# Fitting a minibinder to a TetR-type helical surface

A glutamate on the target, an HTH tetR-type domain-containing protein, lies within reach of both helices of a 63-residue minibinder.

Target sequence: MTTTDKASTKDRLLDAAAELFYRDGVSIGVEALCRTAGVSKRSMYQLFASKDEVLAASLERRAPGYAAQLQPGPDDAHTPRERILYVFEKAEKMSVEPDYQGCPFLAALVELKDPEHLASLVAREAKEQLQEAFRTQAELGGARDPELLARQLMLVFDGASARAGARIEKLDGLTTATATTLLDAAGVA

Starting binder: LTPEQDKTQRAGSVRRIYGKVARTYQRVAAKAARGSTPALERHLRRFQRVLDFLSSLLAEALS

Here is the predicted structure of the unmutated complex.
């Protein structure tokens, strides 16, 4: 197996893993994963020591793209308030898709129930980076307590994604309206 | 994201995770130095394997 063949096999495996773990849950078997990816179990174990590593790598690979979907580009002329609200507007737009099952990082954490699991470490880092993005914009926007506001915004984001993903309700602007109320109370113009 | 921006963000994330695990490893190692137990040794081995995996992810992100 050449270096190019290993990279192609790794990409196929991680692409399949990202889809299957999100759609079917973290408990899917190695056989199903390998079959979907078009790779042998031998090839998978040459690349990763365990399914746990495949899950963690798939989440780590997904994180920047997911974050980019939720946030405006660095060159966009958005105020800090607008950048925060953009996250909620994008989350609501994602939530209307028929295959939406919530935030993939939160879903993995809830399923794993083990904060020391390798994939939990990766997923939690993704959640912490979104919280830090909120804190940064809250500070730039003049919030009275940027850290508190960021924590409150994360509660709204996580609750909204979980409720919409579980099909408890359609969000219909509720999450953006709630974030707006928090921004007003915190003094973010 | 451009491929270069993606690699930079992924490397940054892996470095932060590595740092957190390494600090936890050092705390557990200090406990083990004061009185090792089989449970503490298992935790140290687990953390070492996690650090090794994170090192490989970092190497990939920077390649």
């Amino acid at each position: 197996m050449t270096t190019t063949d290993k990279a192609s096999t790794k990409d196929r495996l991680l692409d399949a893993a990202a889809e299957l773990f999100y759609r079917d849950g973290v408990s899917i078997g190695v056989e199903a994963l390998c079959r979907t990816a078009g790779v042998s179990k031998r090839s998978m174990y040459q690349l990763f020591a365990s399914k746990d590593e495949v899950l963690a790598a798939s989440l780590e690979r997904r994180a920047p793209g997911y974050a980019a979907q939720l946030q405006p580009g660095p060159d966009d002329a958005h105020t800090p308030r607008e950048r925060i609200l953009y996250v909620f507007e994008k989350a609501e737009k994602m939530s209307v898709e028929p295959d939406y099952q919530g935030c993939p990082f939160l879903a993995a954490l809830v399923e794993l129930k083990d904060p020391e699991h390798l994939a939990s470490l990766v997923a939690r880092e993704a959640k912490e980076q979104l919280q830090e993005a909120f804190r940064t914009q809250a500070e730039l926007g003049g919030a009275r307590d940027p850290e508190l506001l960021a924590r409150q915004l994360m509660l709204v984001f996580d609750g909204a994604s979980a409720r919409a993903g579980a099909r408890i309700e359609k969000l219909d602007g509720l999450t953006t309206a709630t974030a707006t109320t928090l921004l007003d109370a915190a003094g973010v113009a | 994201l451009t491929p270069e921006q993606d690699k930079t963000q992924r490397a940054g994330s892996v470095r932060r995770i590595y740092g957190k695990v390494a600090r936890t490893y050092q705390r557990v190692a200090a406990k083990a130095a004061r009185g090792s137990t089989p449970a503490l040794e298992r935790h140290l081995r687990r953390f070492q394997r996690v650090l090794d995996f994170l090192s490989s992810l970092l190497a990939e992100a920077l390649s």

All structures and binding effects here are computed, and only experiments could confirm them. Edits always refer to the binder, and each design is made from and compared with the running best, initially the starting binder.

## The charged rim and the hydrophobic patch

What does p.Glu60Asp do, given that binder Glu60 rests against target Lys10 and forms a salt bridge with it?

The calculation strongly favors it, and it becomes the running best. Asp60 keeps the bridge with a shorter side chain, which may cost less flexibility to hold in place, though the contacts do not explain so large a gain.

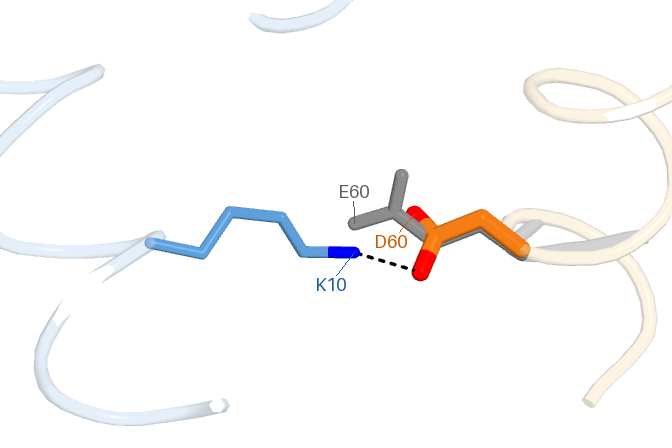
The p.Glu60Asp edit beside target Lys10, with the old side chain gray, the new one orange and the target blue. Only one of the repeated predictions is pictured each time, with dashes for its possible hydrogen bonds; the discussion ignores those that don't recur across predictions.

How do p.Gln9Phe and p.Ile17His fare together, when binder Gln9 grazes target Pro64 and binder Ile17 nestles against target Leu121, Val122 and Glu125?

The pair is strongly disfavored and dropped. The model cannot place the binder reliably. Polar histidine may suit the hydrophobic patch poorly, but neither edit is isolated.

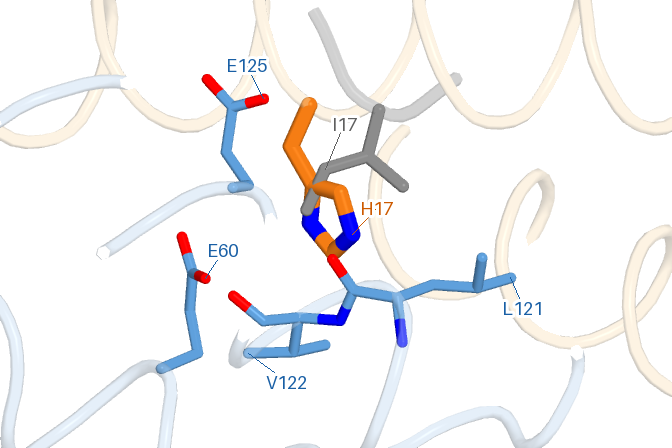
The p.Ile17His edit with target Glu60, Leu121, Val122 and Glu125.

Binder Arg16 pairs with target Glu125 and hydrogen-bonds to Gln129, while binder Arg46 pairs with target Asp114 and Glu116. What follows from p.Arg16Asn with p.Arg46Ser?

By the model, this design is less likely to bind, so it is set aside. Asn16 hydrogen-bonds to target Glu125, and Ser46 makes no lasting contact. Losing salt bridges to both acidic areas probably explains the decline.

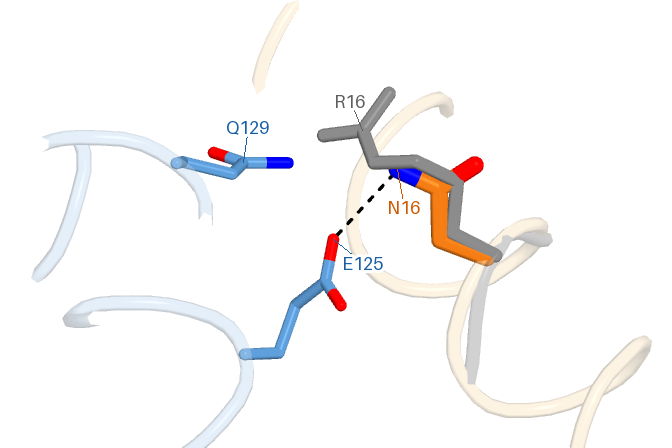
The p.Arg16Asn edit with target Glu125 and Gln129.

Binder Leu57 lies against target Ala57 and Glu60. What happens with p.Leu57Lys?

The calculation strongly disfavors it, and leucine stays. No dependable bound arrangement emerges, so contacts cannot show why. Simply putting a positive charge near target Glu60 appears insufficient.

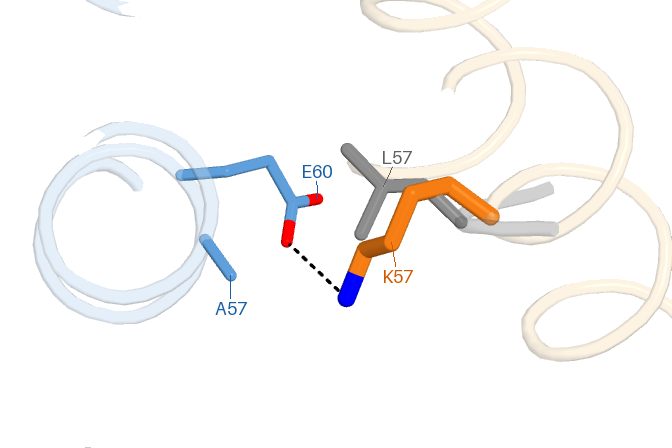
The p.Leu57Lys edit with target Ala57 and Glu60.

What about p.Val50Ala with p.Ser56Arg, where binder Val50 leans on target Leu118 and binder Ser56 has no regular partner?

The pair is favored and carried forward. Ala50 only brushes target Leu118 and Leu121, while Arg56 gains a salt bridge to target Glu53. Binder Val21 now meets target Leu121 and binder Phe47 meets target Glu116, whose backbone loses its hydrogen bond from binder Arg46. The new bridge may help, as may a resettling around the smaller alanine.

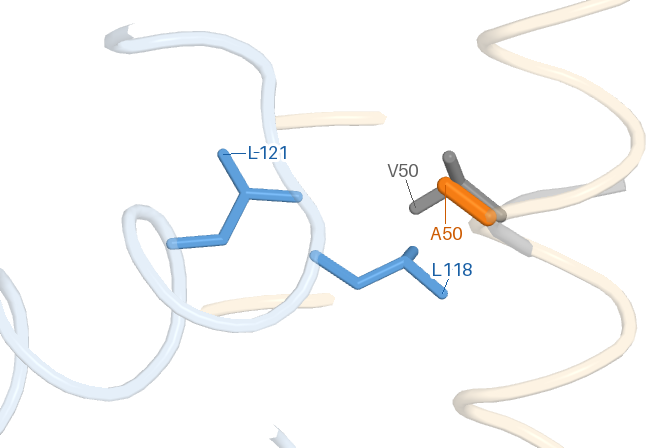
The p.Val50Ala edit with target Leu118 and Leu121.

## The face of the binder's first helix

Binder Ser13 skims target Glu125 and Gln129, a turn away from binder Ile17 on its hydrophobic patch. How does p.Ser13Lys with p.Ile17Tyr compare?

The model rates it much less likely to bind, and neither edit is kept. The binder's placement becomes uncertain. Two larger side chains may crowd this face, although either could be responsible.

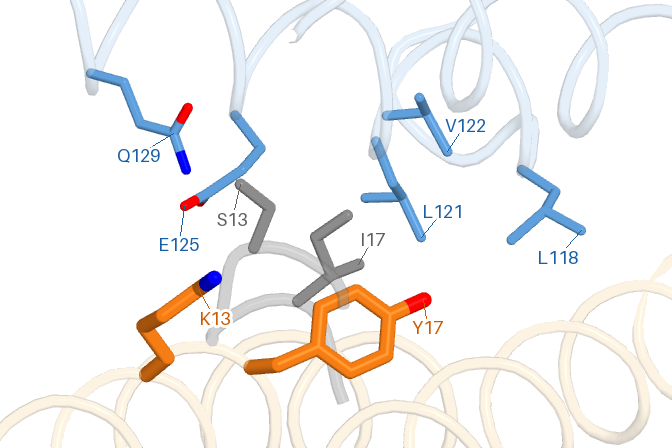
The p.Ile17Tyr and p.Ser13Lys edits with target Leu118, Leu121, Val122, Glu125 and Gln129.

What does p.Ile17Trp do alone, replacing the isoleucine that meets target Leu121, Val122 and Glu125?

It is strongly disfavored and discarded, with no trustworthy complex predicted. Tryptophan is hydrophobic, so size and shape are the likely problem. A preference for a compact aliphatic side chain would also fit the histidine and tyrosine designs.

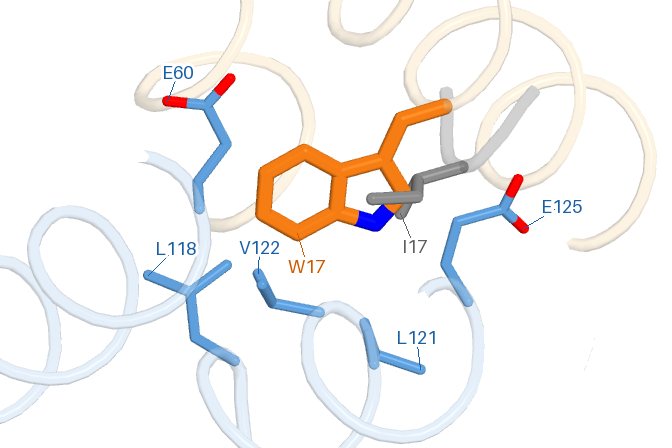
The p.Ile17Trp edit with target Glu60, Leu118, Leu121, Val122 and Glu125.

Binder Arg10 runs along target Glu60 and Pro64, forming a salt bridge with the glutamate. What is the effect of p.Arg10Glu?

The calculation disfavors it, so arginine remains. Glu10 still touches target Glu60, bringing two negative charges together, and repulsion is the likely cost. Binder Ser13 gains a hydrogen bond to that glutamate and binder Phe53 reaches target Phe48, but binder Leu57 leaves target Ala57.

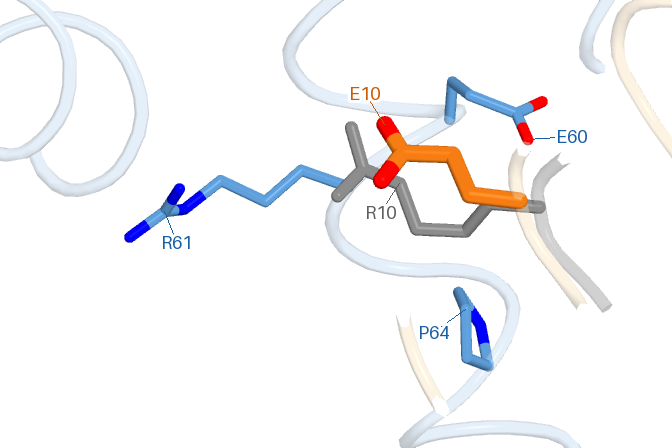
The p.Arg10Glu edit with target Glu60, Arg61 and Pro64.

How does p.Gln9Ile fare, where the glutamine only grazes target Pro64?

This design is more likely to bind, by the model, and becomes the running best. Ile9 settles against the proline, whose nonpolar ring plausibly suits a branched hydrocarbon better than an amide.

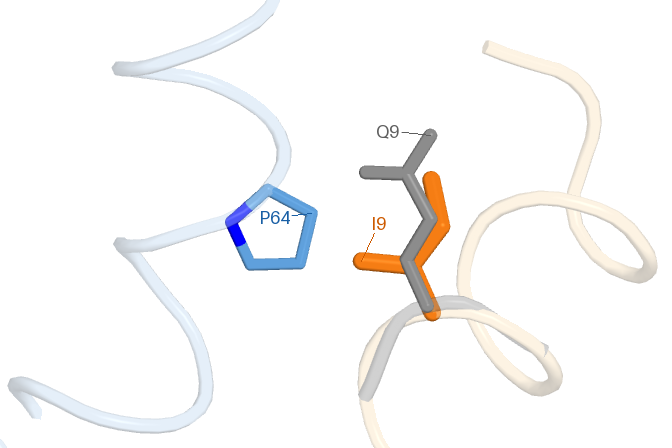
The p.Gln9Ile edit with target Pro64.

## Around target Glu60 and beyond

Binder Phe47 rests on target Glu116, and binder Leu57 on target Ala57 and Glu60. What comes of p.Phe47Leu with p.Leu57Arg?

The calculation favors the pair, and both are kept. Arg57 retains leucine's contacts and adds a salt bridge to target Glu60. Leu47 hardly reaches target Glu116, which gains contact with binder His43 and loses its bridge to binder Arg46. Arginine's longer reach and broad charged tip may fit where lysine did not, but the accompanying edit and changed background leave that uncertain.

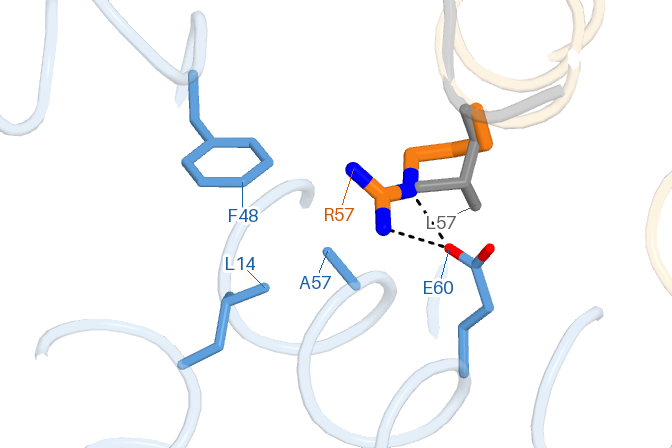
The p.Leu57Arg edit with target Leu14, Phe48, Ala57 and Glu60.

What does p.Lys31Arg do, given that binder Lys31 has no persistent target contact?

The calculation is essentially indifferent, and lysine stays. Arg31 finds no partner either, consistent with a charge-preserving swap away from the interface.

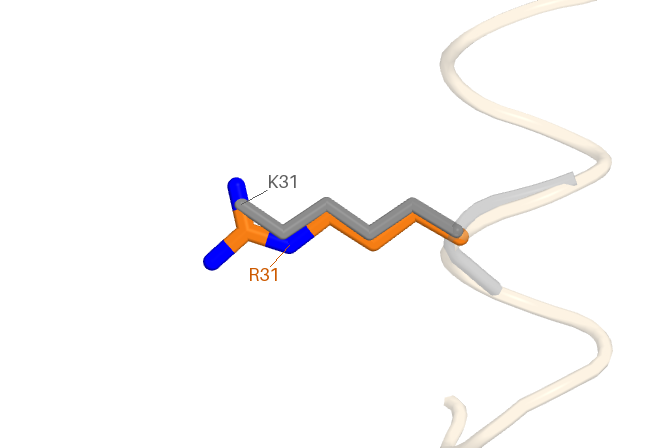
The p.Lys31Arg edit, with no target residue near enough to draw.

What happens when p.Arg10Ile replaces the arginine that bridges to target Glu60 and touches Pro64?

By the model, binding is about equally likely, and the running best stands. Ile10 touches both target residues without the bridge. Binder Val14 loses target Glu60, and binder Phe53 and Arg57 lose target Ala57. Nonpolar contact from isoleucine may compensate, suggesting that this bridge is dispensable.

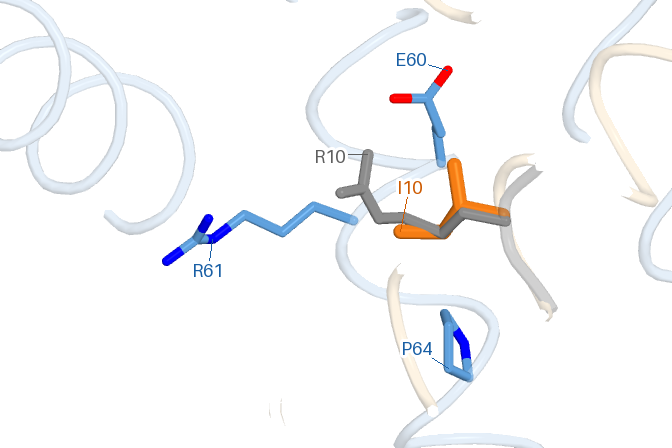
The p.Arg10Ile edit with target Glu60, Arg61 and Pro64.

Binder Arg10 and Arg57 both form salt bridges with target Glu60. How does p.Arg10Met with p.Arg57Lys turn out?

It is strongly disfavored and dropped. Met10 touches target Glu60 but not Pro64, and binder Asp6 and Val14 lose their contacts. Lys57 keeps the bridge but sits near the positive target Lys10. That repulsion might also underlie the earlier lysine result, although here the two edits cannot be separated.

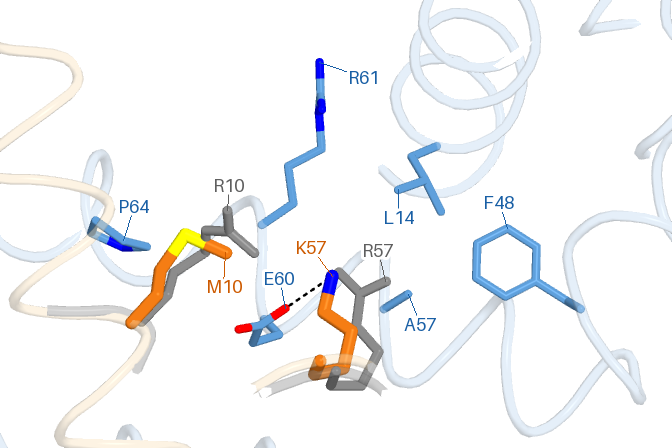
The p.Arg57Lys and p.Arg10Met edits with target residues including Ala57, Glu60 and Pro64.

With binder Arg10 paired to target Glu60 and binder Arg56 to target Glu53, what do p.Arg10Thr and p.Arg56Tyr do?

The model finds this design much less likely to bind, and both arginines stay. Thr10 touches only target Glu60, while Tyr56 skims target Leu47 and Phe48. Both bridges disappear, binder Val14 leaves target Glu60, and binder Arg57 leaves target Ala57. These losses probably add up.

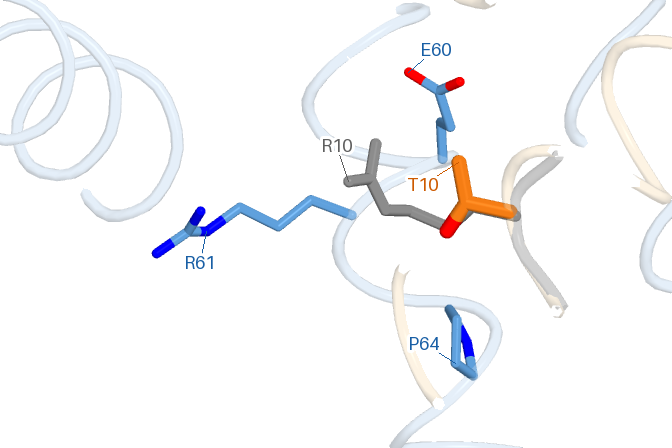
The p.Arg10Thr edit with target Glu60, Arg61 and Pro64.

## The proline surface and the outer acidic residues

Binder Ile9 sits on target Pro64, while binder Arg46 bridges to target Asp114 and touches Glu116. How does p.Ile9Tyr with p.Arg46His compare?

The calculation rates it about level, and it is not adopted. Tyr9 spreads across target Ala63, Pro64 and Ala67. His46 gives up the bridge but hydrogen-bonds to the backbone of target Glu116, and binder Val21 leaves target Leu121. Gains and losses may cancel.

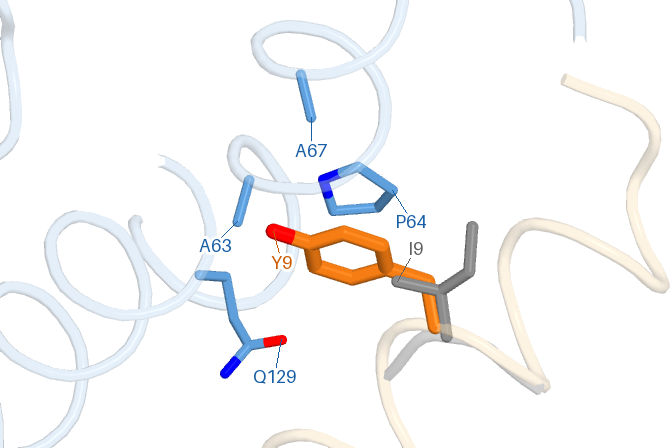
The p.Ile9Tyr edit with target Ala63, Pro64, Ala67 and Gln129.

What about p.Leu1Met with p.Lys20Arg, where binder Leu1 covers target Pro64 and Ala68, and binder Lys20 pairs with target Glu125 and Glu128?

Predicted binding hardly changes, so the running best holds. Met1 touches only the proline. Arg20 keeps both bridges but approaches the positive target Arg124. Preserving the main interactions probably keeps the difference small.

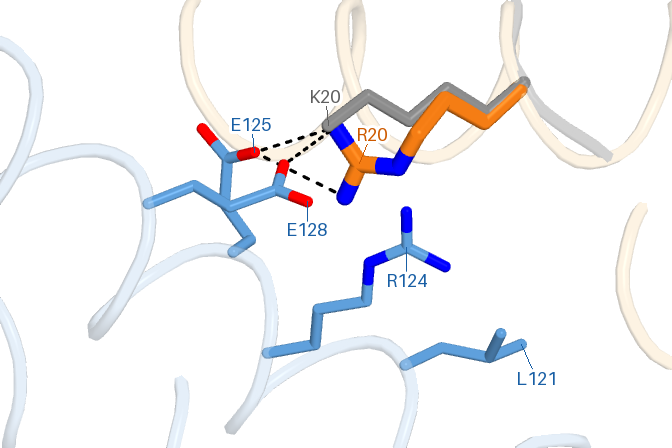
The p.Lys20Arg edit with target Leu121, Arg124, Glu125 and Glu128.

Binder Leu1 and Arg10 both touch target Pro64, and also reach target Ala68 and Glu60, respectively. What follows from p.Leu1Ala with p.Arg10Lys?

The calculation disfavors the pair, and it is left behind. Ala1 has no stable partner, and Lys10 touches the proline without bridging to the glutamate. Binder Asp6, Ile9 and Val14 also lose their contacts, suggesting that this end of the helix loosens.

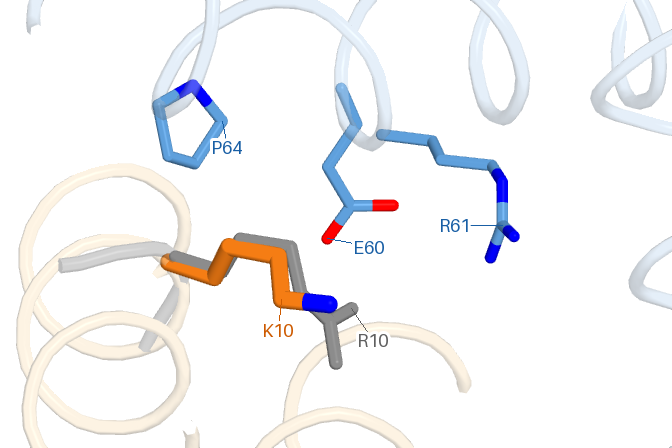
The p.Arg10Lys edit with target Glu60, Arg61 and Pro64.

## The whole interface

The overall best design, strongly favored over the start by the calculation, carries p.Gln9Ile, p.Phe47Leu, p.Val50Ala, p.Ser56Arg, p.Leu57Arg and p.Glu60Asp.

Its sequence: LTPEQDKTIRAGSVRRIYGKVARTYQRVAAKAARGSTPALERHLRRLQRALDFLSRRLADALS

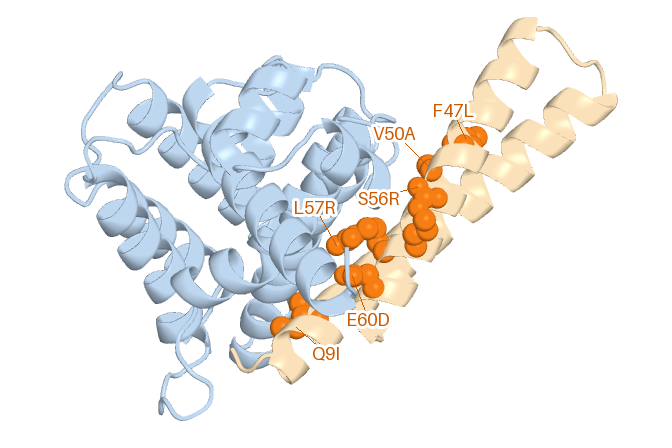
The final complex, with the target pale blue, the binder pale orange and side chains that differ from the start as orange spheres.

The predictions favor a binder with nonpolar contacts surrounded by complementary charges. Binder Ile17 fits target Leu121 and Val122, while binder Leu1 and Ile9 cover target Pro64. Binder Phe53, never varied, lies against target Ala56, Ala57 and Leu118.

Around these, the favored design places binder Arg16 and Lys20 by target Glu125, binder Arg46 by target Asp114, binder Arg56 by target Glu53, and binder Arg10 and Arg57 by target Glu60. Much of the support for these charges comes from paired edits, and isoleucine serves about as well at binder position 10. Opposite target Lys10, binder position 60 is best served by the shorter acid, aspartate.

The predictions argue against bulky rings at binder position 17, a negative charge at 10, lysine at 57, and removing several salt bridges at once.